Substitutions in a nanobody against a helix-turn-helix protein

The starting design was a 125-residue nanobody (VHH), modelled against a helix-turn-helix domain-containing protein, or possibly one domain of it. It met the target mostly through its CDR3 loop, with some help from CDR2. Every structure and every verdict on binding here came from prediction, and nothing was measured.

Target sequence: MGLDQIIKESIREVVREEIQAALAQFQQQSQPNKVMRVKEAAEYLNIAVCRMYELASHPQFPVIREGRKLLFLQKDLEAWLETQKEVI

Starting nanobody: QVQLVESGGGSVQAGGSLRLSCAASGSTSIIKVMGWFRQAPGKEREGVAALPTGDLSTYYANSVKGRFTVSLDNAKNTVYLQMNSLKPEDTALYYCAAGAFSIENFFLSTNGWYWGQGTQVTVSA

Predicted structure:
């Protein structure tokens, strides 16, 4: 799969659209898995942006790194939230 | 805590085959995806093959499609990798991986996964 190559080629909005298209081929039978940057991901989790950066530094947090950019998949954020409920 | 134990690595000539296996234990109810990563010397660890535990659809890196087959034992806790038509470029430390995150993450990132200690696969020209 050339998905990792596509992610590494751009920091523009075109990269986001191409990532979403490539991800759709993995999810033909399921809901699209939205790609978010740090600000949008923090809003999705209802936390501060600085907290999002702290989470992303942890190896067990489901973050995708594209150069200096951090990308988050919606289904991964949802799954992470479920694991936090089990800790409590 | 999830524990993963790999086996089946070794040395073969190009064109040969190996079968890797990995048994999961511990808190296995959290596992939604199982599969294999590999790391060649001087390179980043990369996803090779994986499947969701629920629907058994299989996913592969382009470099191994048609040559590798990932499967899950009916016992639900053991994943296999059948590696055929091996090439010297397949030489790497192969890691079993398991976790709760998406198949897309498996092939786009190394973050979010539990790992085994790895098993060496060496393919001679």
């Amino acid at each position: 799969m050339g998905l990792d190559q596509i992610i590494k080629e751009s920091i523009r909005e075109v990269v986001r659209e191409e990532i979403q298209a490539a991800l759709a081929q993995f999810q033909q039978q399921s809901q699209p898995n939205k790609v978010m940057r740090v600000k949008e991901a923090a809003e999705y989790l209802n936390i501060a942006v600085c907290r999002m950066y702290e989470l992303a530094s942890h190896p067990q947090f489901p973050v995708i790194r594209e150069g200096r950019k951090l990308l988050f998949l919606q289904k991964d954020l949802e799954a992470w939230l479920e694991t936090q409920k089990e800790v409590i | 805590q999830v524990q993963l134990v790999e086996s089946g690595g070794g040395s073969v000539q190009a064109g040969g085959s190996l079968r890797l296996s990995c048994a999961a234990s511990g808190s296995t109810s959290i596992i939604k995806v199982m599969g294999w990563f590999r790391q060649a010397p001087g390179k980043e660890r990369e996803g090779v093959a994986a499947l969701p535990t629920g629907d058994l659809s299989t996913y592969y890196a382009n470099s191994v499609k048609g040559r590798f087959t990932v499967s899950l034992d009916n016992a639900k806790n053991t994943v296999y990798l059948q590696m055929n038509s091996l090439k010297p470029e397949d030489t790497a430390l192969y890691y079993c991986a398991a976790g709760a995150f998406s198949i897309e993450n498996f092939f786009l990132s190394t973050n979010g996964w539990y790992w085994g200690q790895g098993t060496q696969v060496t393919v001679s020209a």

Residues are numbered sequentially along each chain, without an antibody numbering scheme. In CDR3, F101 lay against the target's P62, D76, A79 and W80, while S102 and N105 also met D76. Further along, L108, S109 and N111 covered the target's V63 and I64, with L108 also reaching L23. The backbones of G112 and W113 hydrogen-bonded to the target's P59 and Q60, respectively. Nanobody residues Y59 and E104 rested on the target's F26. Each design below made one nanobody substitution in the baseline, meaning the best design up to that point.

The first design made P52->R in CDR2, where the proline had no lasting contact with the target. It outperformed the start in silico and became the baseline, so R52 was carried forward. The arginine made no lasting contact either, although the nanobody's Y114 now touched the target's Q60. The contacts left the gain largely unexplained, and an indirect effect on loop shape was only a possibility.

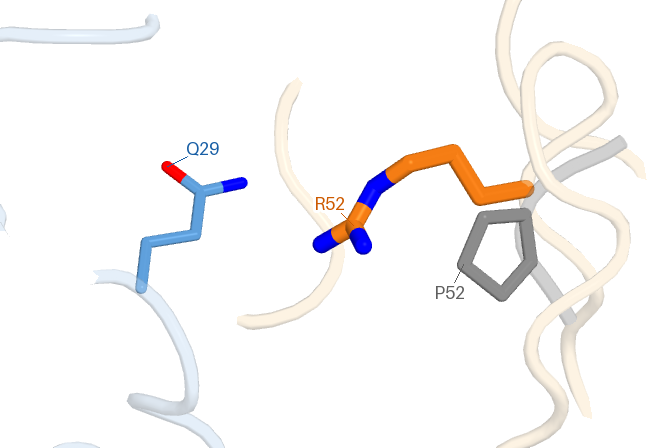
P52->R near the target's Q29, with the old side chain in gray, the new one in orange and target residues in blue. In every panel, a dashed line is a polar contact in that particular model; the text counts only contacts that most of the models share.

L108->W enlarged a leucine that, in this baseline, sat against the target's I19 and I64. The modelled interaction got much weaker. Tryptophan kept I64 but lost I19, and the nanobody's N111 gained a hydrogen bond to the backbone of target H58. A broad, rigid indole probably fitted between the isoleucines less well than leucine had, even though both are hydrophobic.

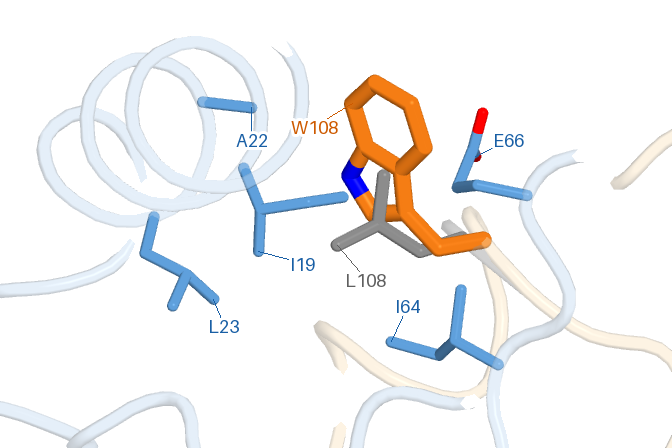
L108->W with the target's I19, A22, L23, I64 and E66.

I103->W replaced a CDR3 isoleucine that leaned on the target's F26. This design was a far poorer predicted binder, and it could not be placed reliably on the target. Pairing tryptophan with phenylalanine can be favorable, but the extra bulk may have disturbed the loop.

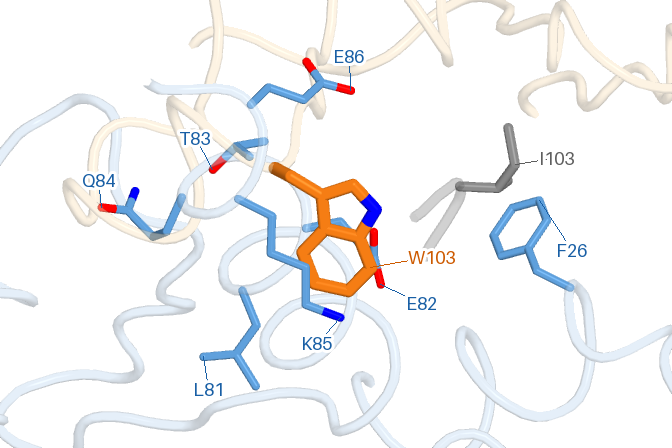
I103->W overlaid on the baseline pose, with the target's F26 and the stretch from L81 to E86.

F107 also touched the target's F26, and F107->R exchanged its ring for a flexible, positively charged chain. The substitution was expected to hurt badly. No dependable binding arrangement emerged, plausibly because a nonpolar contact had given way to a charge that is costly to remove from water.

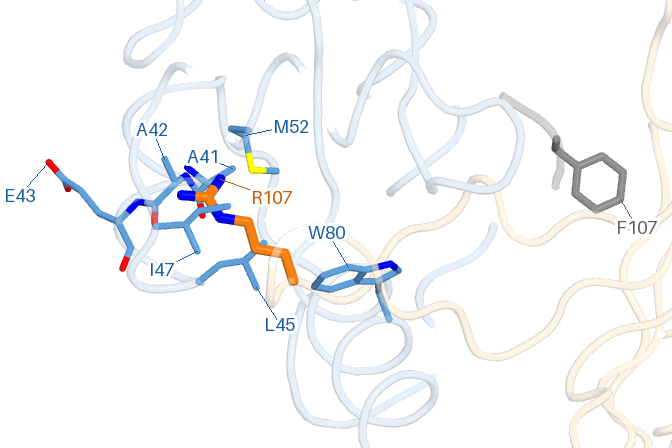
F107->R overlaid on the baseline pose, with target residues including L45, I47, M52 and W80.

F101->L put a smaller hydrophobic residue in place of the ring that spanned the target's P62, D76, A79 and W80. It underperformed in silico by a wide margin. Leucine still met P62 and D76 but no longer reached A79 or W80. New hydrogen bonds from the nanobody's N111 to the target backbone at H58 and F61 did not compensate. The site seemed to need the reach and flat face of an aromatic ring.

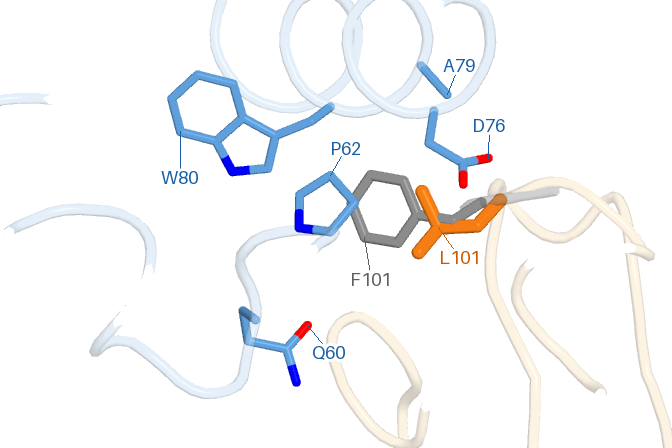
F101->L with the target's Q60, P62, D76, A79 and W80.

E104->Y introduced an aromatic side chain where glutamate lay along the target's L23 and F26. The modelled interaction became far weaker, and the nanobody's position was left uncertain. Hydrophobic neighbors might seem to invite tyrosine, but glutamate's flexible stem may have fitted them better while leaving its charged tip in water.

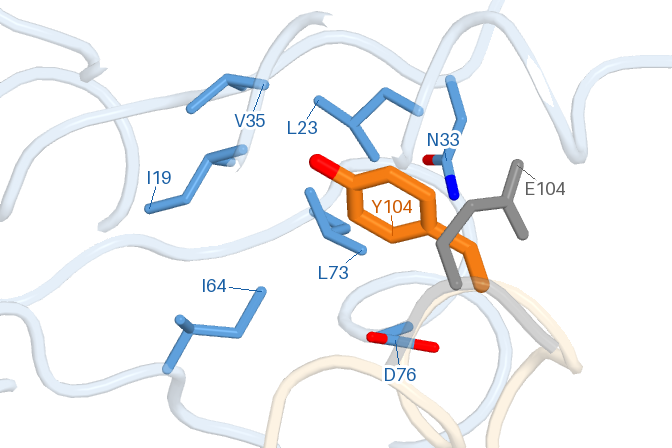
E104->Y overlaid on the baseline pose, with target residues including I19, L23, I64 and L73.

In CDR2, Y59->E changed a tyrosine that rested against the target's F26 and Q28. The result was a poorer predicted binder, though the drop was less severe than in the preceding CDR3 designs. Glutamate held no persistent contact with the target. The likely cost was the loss of a broad ring surface that a smaller, charged residue could not supply.

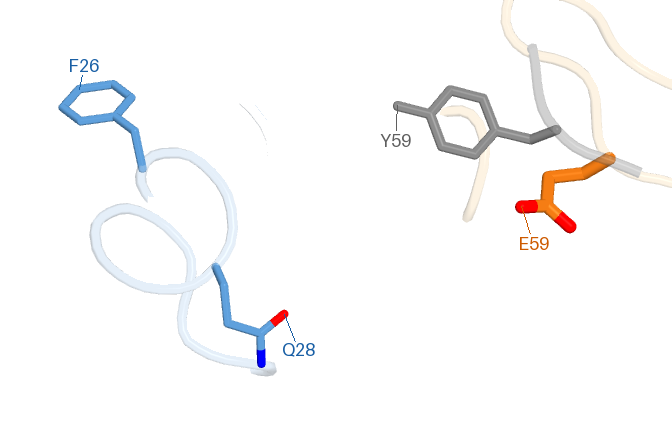
Y59->E with the target's F26 and Q28.

F101->K placed a positive charge at the position touching the target's P62, D76, A79 and W80. This was expected to hurt greatly, and the prediction gave no trustworthy complex. Lysine could in principle pair with D76, but most of this patch is nonpolar. Like leucine, it lacked the ring that apparently filled the site.

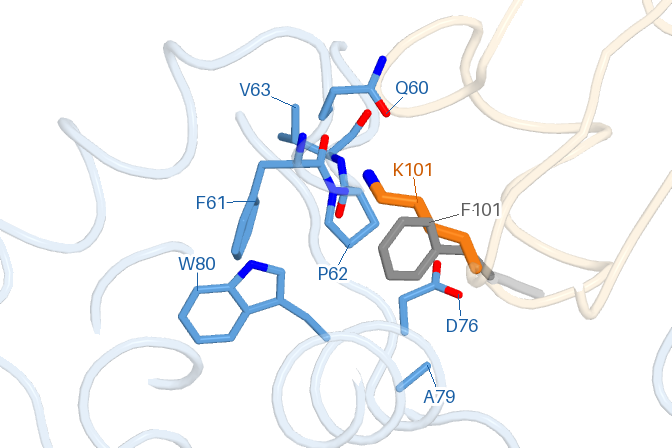
F101->K overlaid on the baseline pose, with target residues including P62, D76, A79 and W80.

S102 hydrogen-bonded to the target's D76 through both its backbone and its side chain. S102->Y kept a hydroxyl but moved it to the end of a large ring. The design fell far below the baseline in silico, with no well-defined placement. Serine's hydroxyl sits close to the main chain, letting both groups grip the same aspartate, and tyrosine probably could not reproduce that geometry.

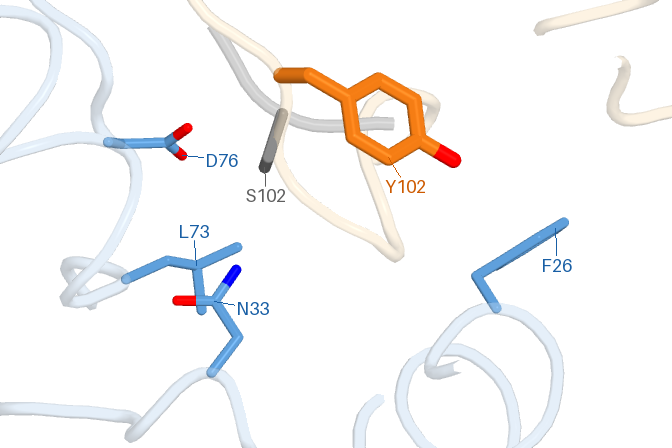
S102->Y overlaid on the baseline pose, with the target's F26, N33, L73 and D76.

S102->H tried a smaller, polar ring in place of the same serine bonded to target D76. It was a much poorer predicted binder, and its position on the target was unresolved. Histidine can donate a hydrogen bond, so this result and the tyrosine one together suggested that a short side chain mattered as well as polarity.

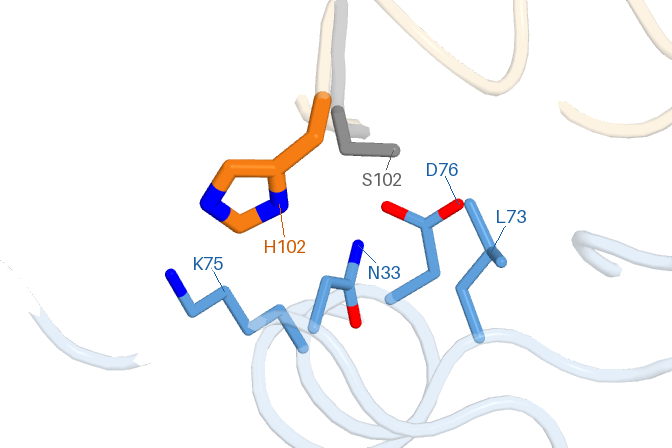
S102->H with the target's N33, L73, K75 and D76.

N105->R lengthened an asparagine that touched and hydrogen-bonded to the target's D76. The modelled interaction weakened sharply. Yet arginine formed a salt bridge with D76 and also contacted the target's P62, I64 and L73, while the nanobody's Y114 lost Q60. These contacts did not account for so large a drop. One possibility was that burying a long, charged chain among nonpolar residues cost more than the salt bridge returned.

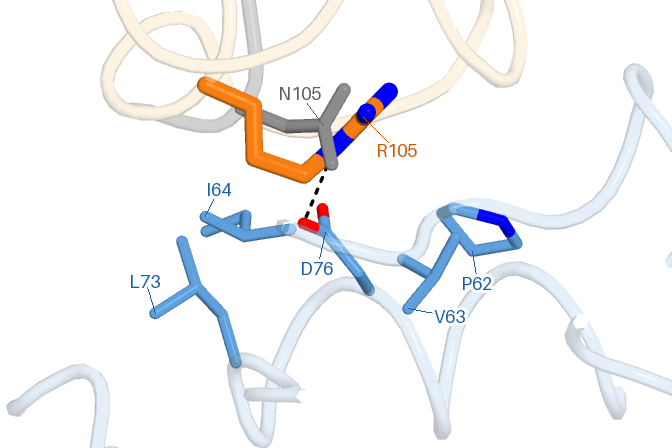
N105->R with the target's P62, V63, I64, L73 and D76.

G112->V added a branched side chain to a glycine whose backbone hydrogen-bonded to the backbone of target P59. The design underperformed severely in silico, and no convincing docked structure was found. Glycine allows close approaches and backbone angles that valine does not, and either may have been needed here.

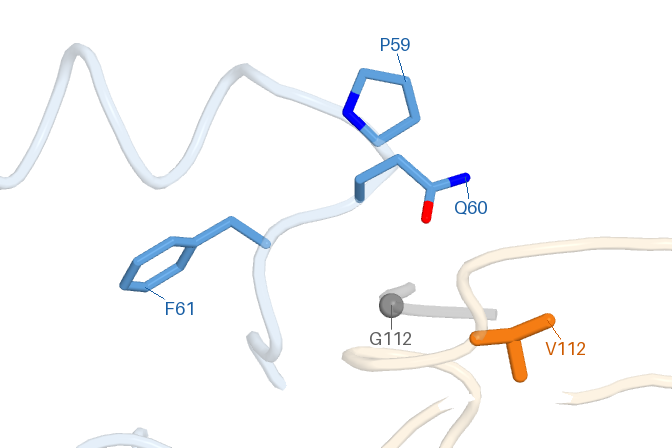
G112->V overlaid on the baseline pose, with the target's P59, Q60 and F61.

E104->N swapped the glutamate beside the target's L23 and F26 for a shorter, neutral amide. The substitution was expected to do serious harm, and the model did not settle on a reliable binding mode. With both asparagine and tyrosine faring badly, glutamate's length, its charge or a role in shaping the loop could have mattered. These designs did not distinguish among them.

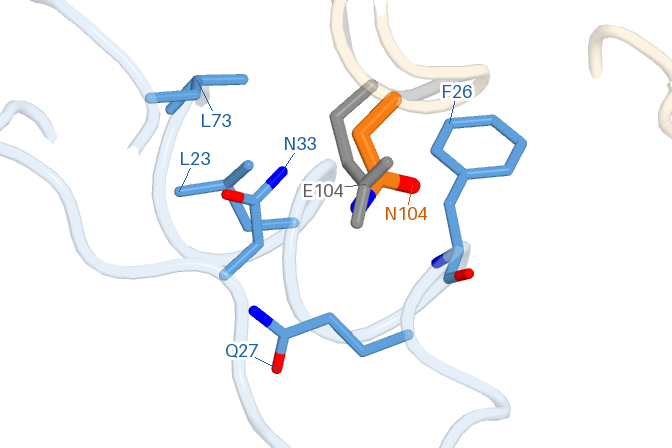
E104->N overlaid on the baseline pose, with the target's L23, F26, Q27, N33 and L73.

F107->L kept a hydrophobic residue against the target's F26 but removed the ring. This made a far poorer predicted binder. Leucine still touched F26, and the nanobody's E104 gained a hydrogen bond to target N33, while Y114 came away from Q60. Since arginine had also done poorly, the aromatic ring itself probably mattered, whether for meeting F26 or for supporting CDR3.

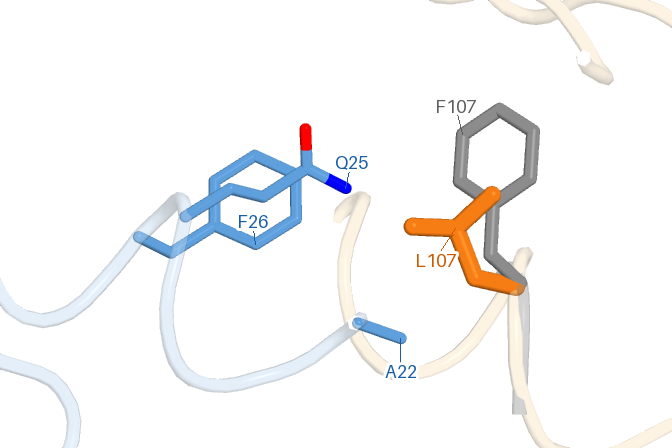
F107->L with the target's A22, Q25 and F26.

G112->S gave a small polar side chain to the glycine bonded to the backbone of target P59. The modelled interaction got considerably weaker. Serine bonded to the target's F61 backbone instead, and the nanobody's E104 picked up target N33. Meanwhile, nanobody residues S109, N111 and Y114 lost their packing against I64, V63 and Q60, respectively. Taken with the valine result, this suggested that even a small side chain displaced this part of the loop.

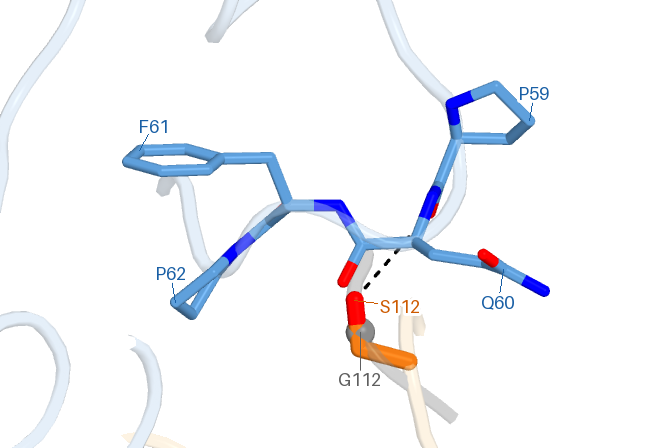
G112->S with the target's P59, Q60, F61 and P62.

N105->H put an imidazole ring in place of the asparagine hydrogen-bonded to the target's D76. It outperformed the baseline in silico and was kept. Histidine preserved the bond to D76 and added contact with the target's P62 and V63. The nanobody's S102 gained a hydrogen bond to target N33, while Y114 lost Q60. A compact ring likely covered more surface than asparagine without the length and obligatory charge of arginine. Because the Y114 contact vanished with both histidine and arginine, its loss could not explain their opposite outcomes.

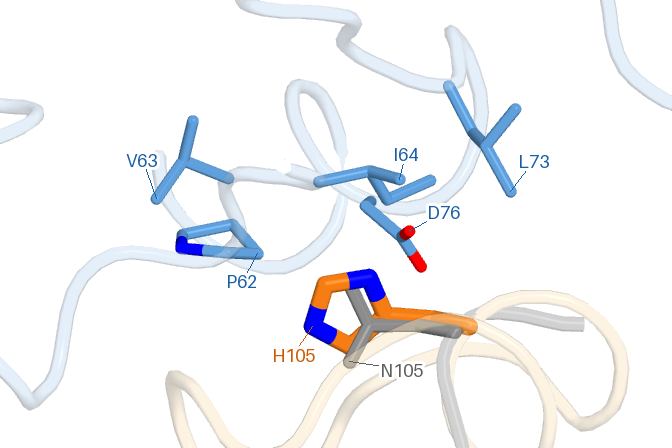
N105->H with the target's P62, V63, I64, L73 and D76.

The best design overall combined P52->R and N105->H. It was a far better predicted binder than the start, and its interface was modelled with confidence.

Final nanobody: QVQLVESGGGSVQAGGSLRLSCAASGSTSIIKVMGWFRQAPGKEREGVAALRTGDLSTYYANSVKGRFTVSLDNAKNTVYLQMNSLKPEDTALYYCAAGAFSIEHFFLSTNGWYWGQGTQVTVSA

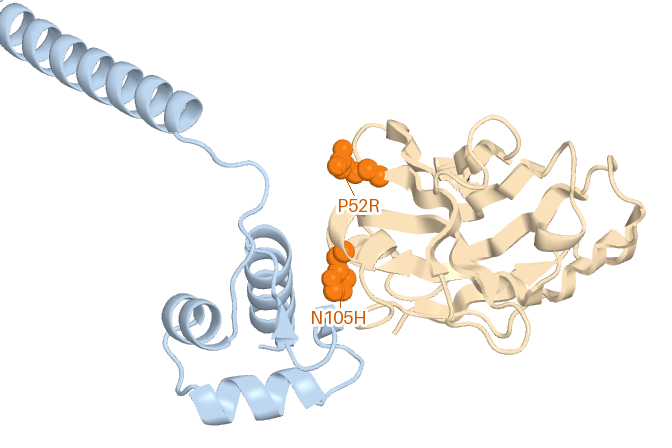
The whole final complex, with the target in pale blue, the nanobody in pale orange and the substituted side chains R52 and H105 as orange spheres.

The predictions favored a binder whose CDR3 fitted closely around the target's D76 and the stretch from P59 to I64. At nanobody position 101, they favored an aromatic ring spanning P62, D76, A79 and W80. D76 was best served by a small serine at 102 and a compact, hydrogen-bonding histidine at 105. Leucine at 108 covered I64, and glycine at 112 allowed the backbone bond to P59. S109 and N111 held the target's V63 and I64 region, though neither was varied.

The predictions also favored keeping Y59, I103, E104 and F107, which met the target's F26 in earlier models, although those contacts were not among the ones defining the final interface. Arginine at 52 was preferred without a clear structural reason. The changes to avoid were extra bulk at 102, 103 or 108, a side chain at 112, loss of the rings at 59, 101 or 107, tyrosine or asparagine at 104, and long positive side chains at 101, 105 or 107. In these models, a new hydrogen bond or salt bridge was not enough when the fit around it suffered.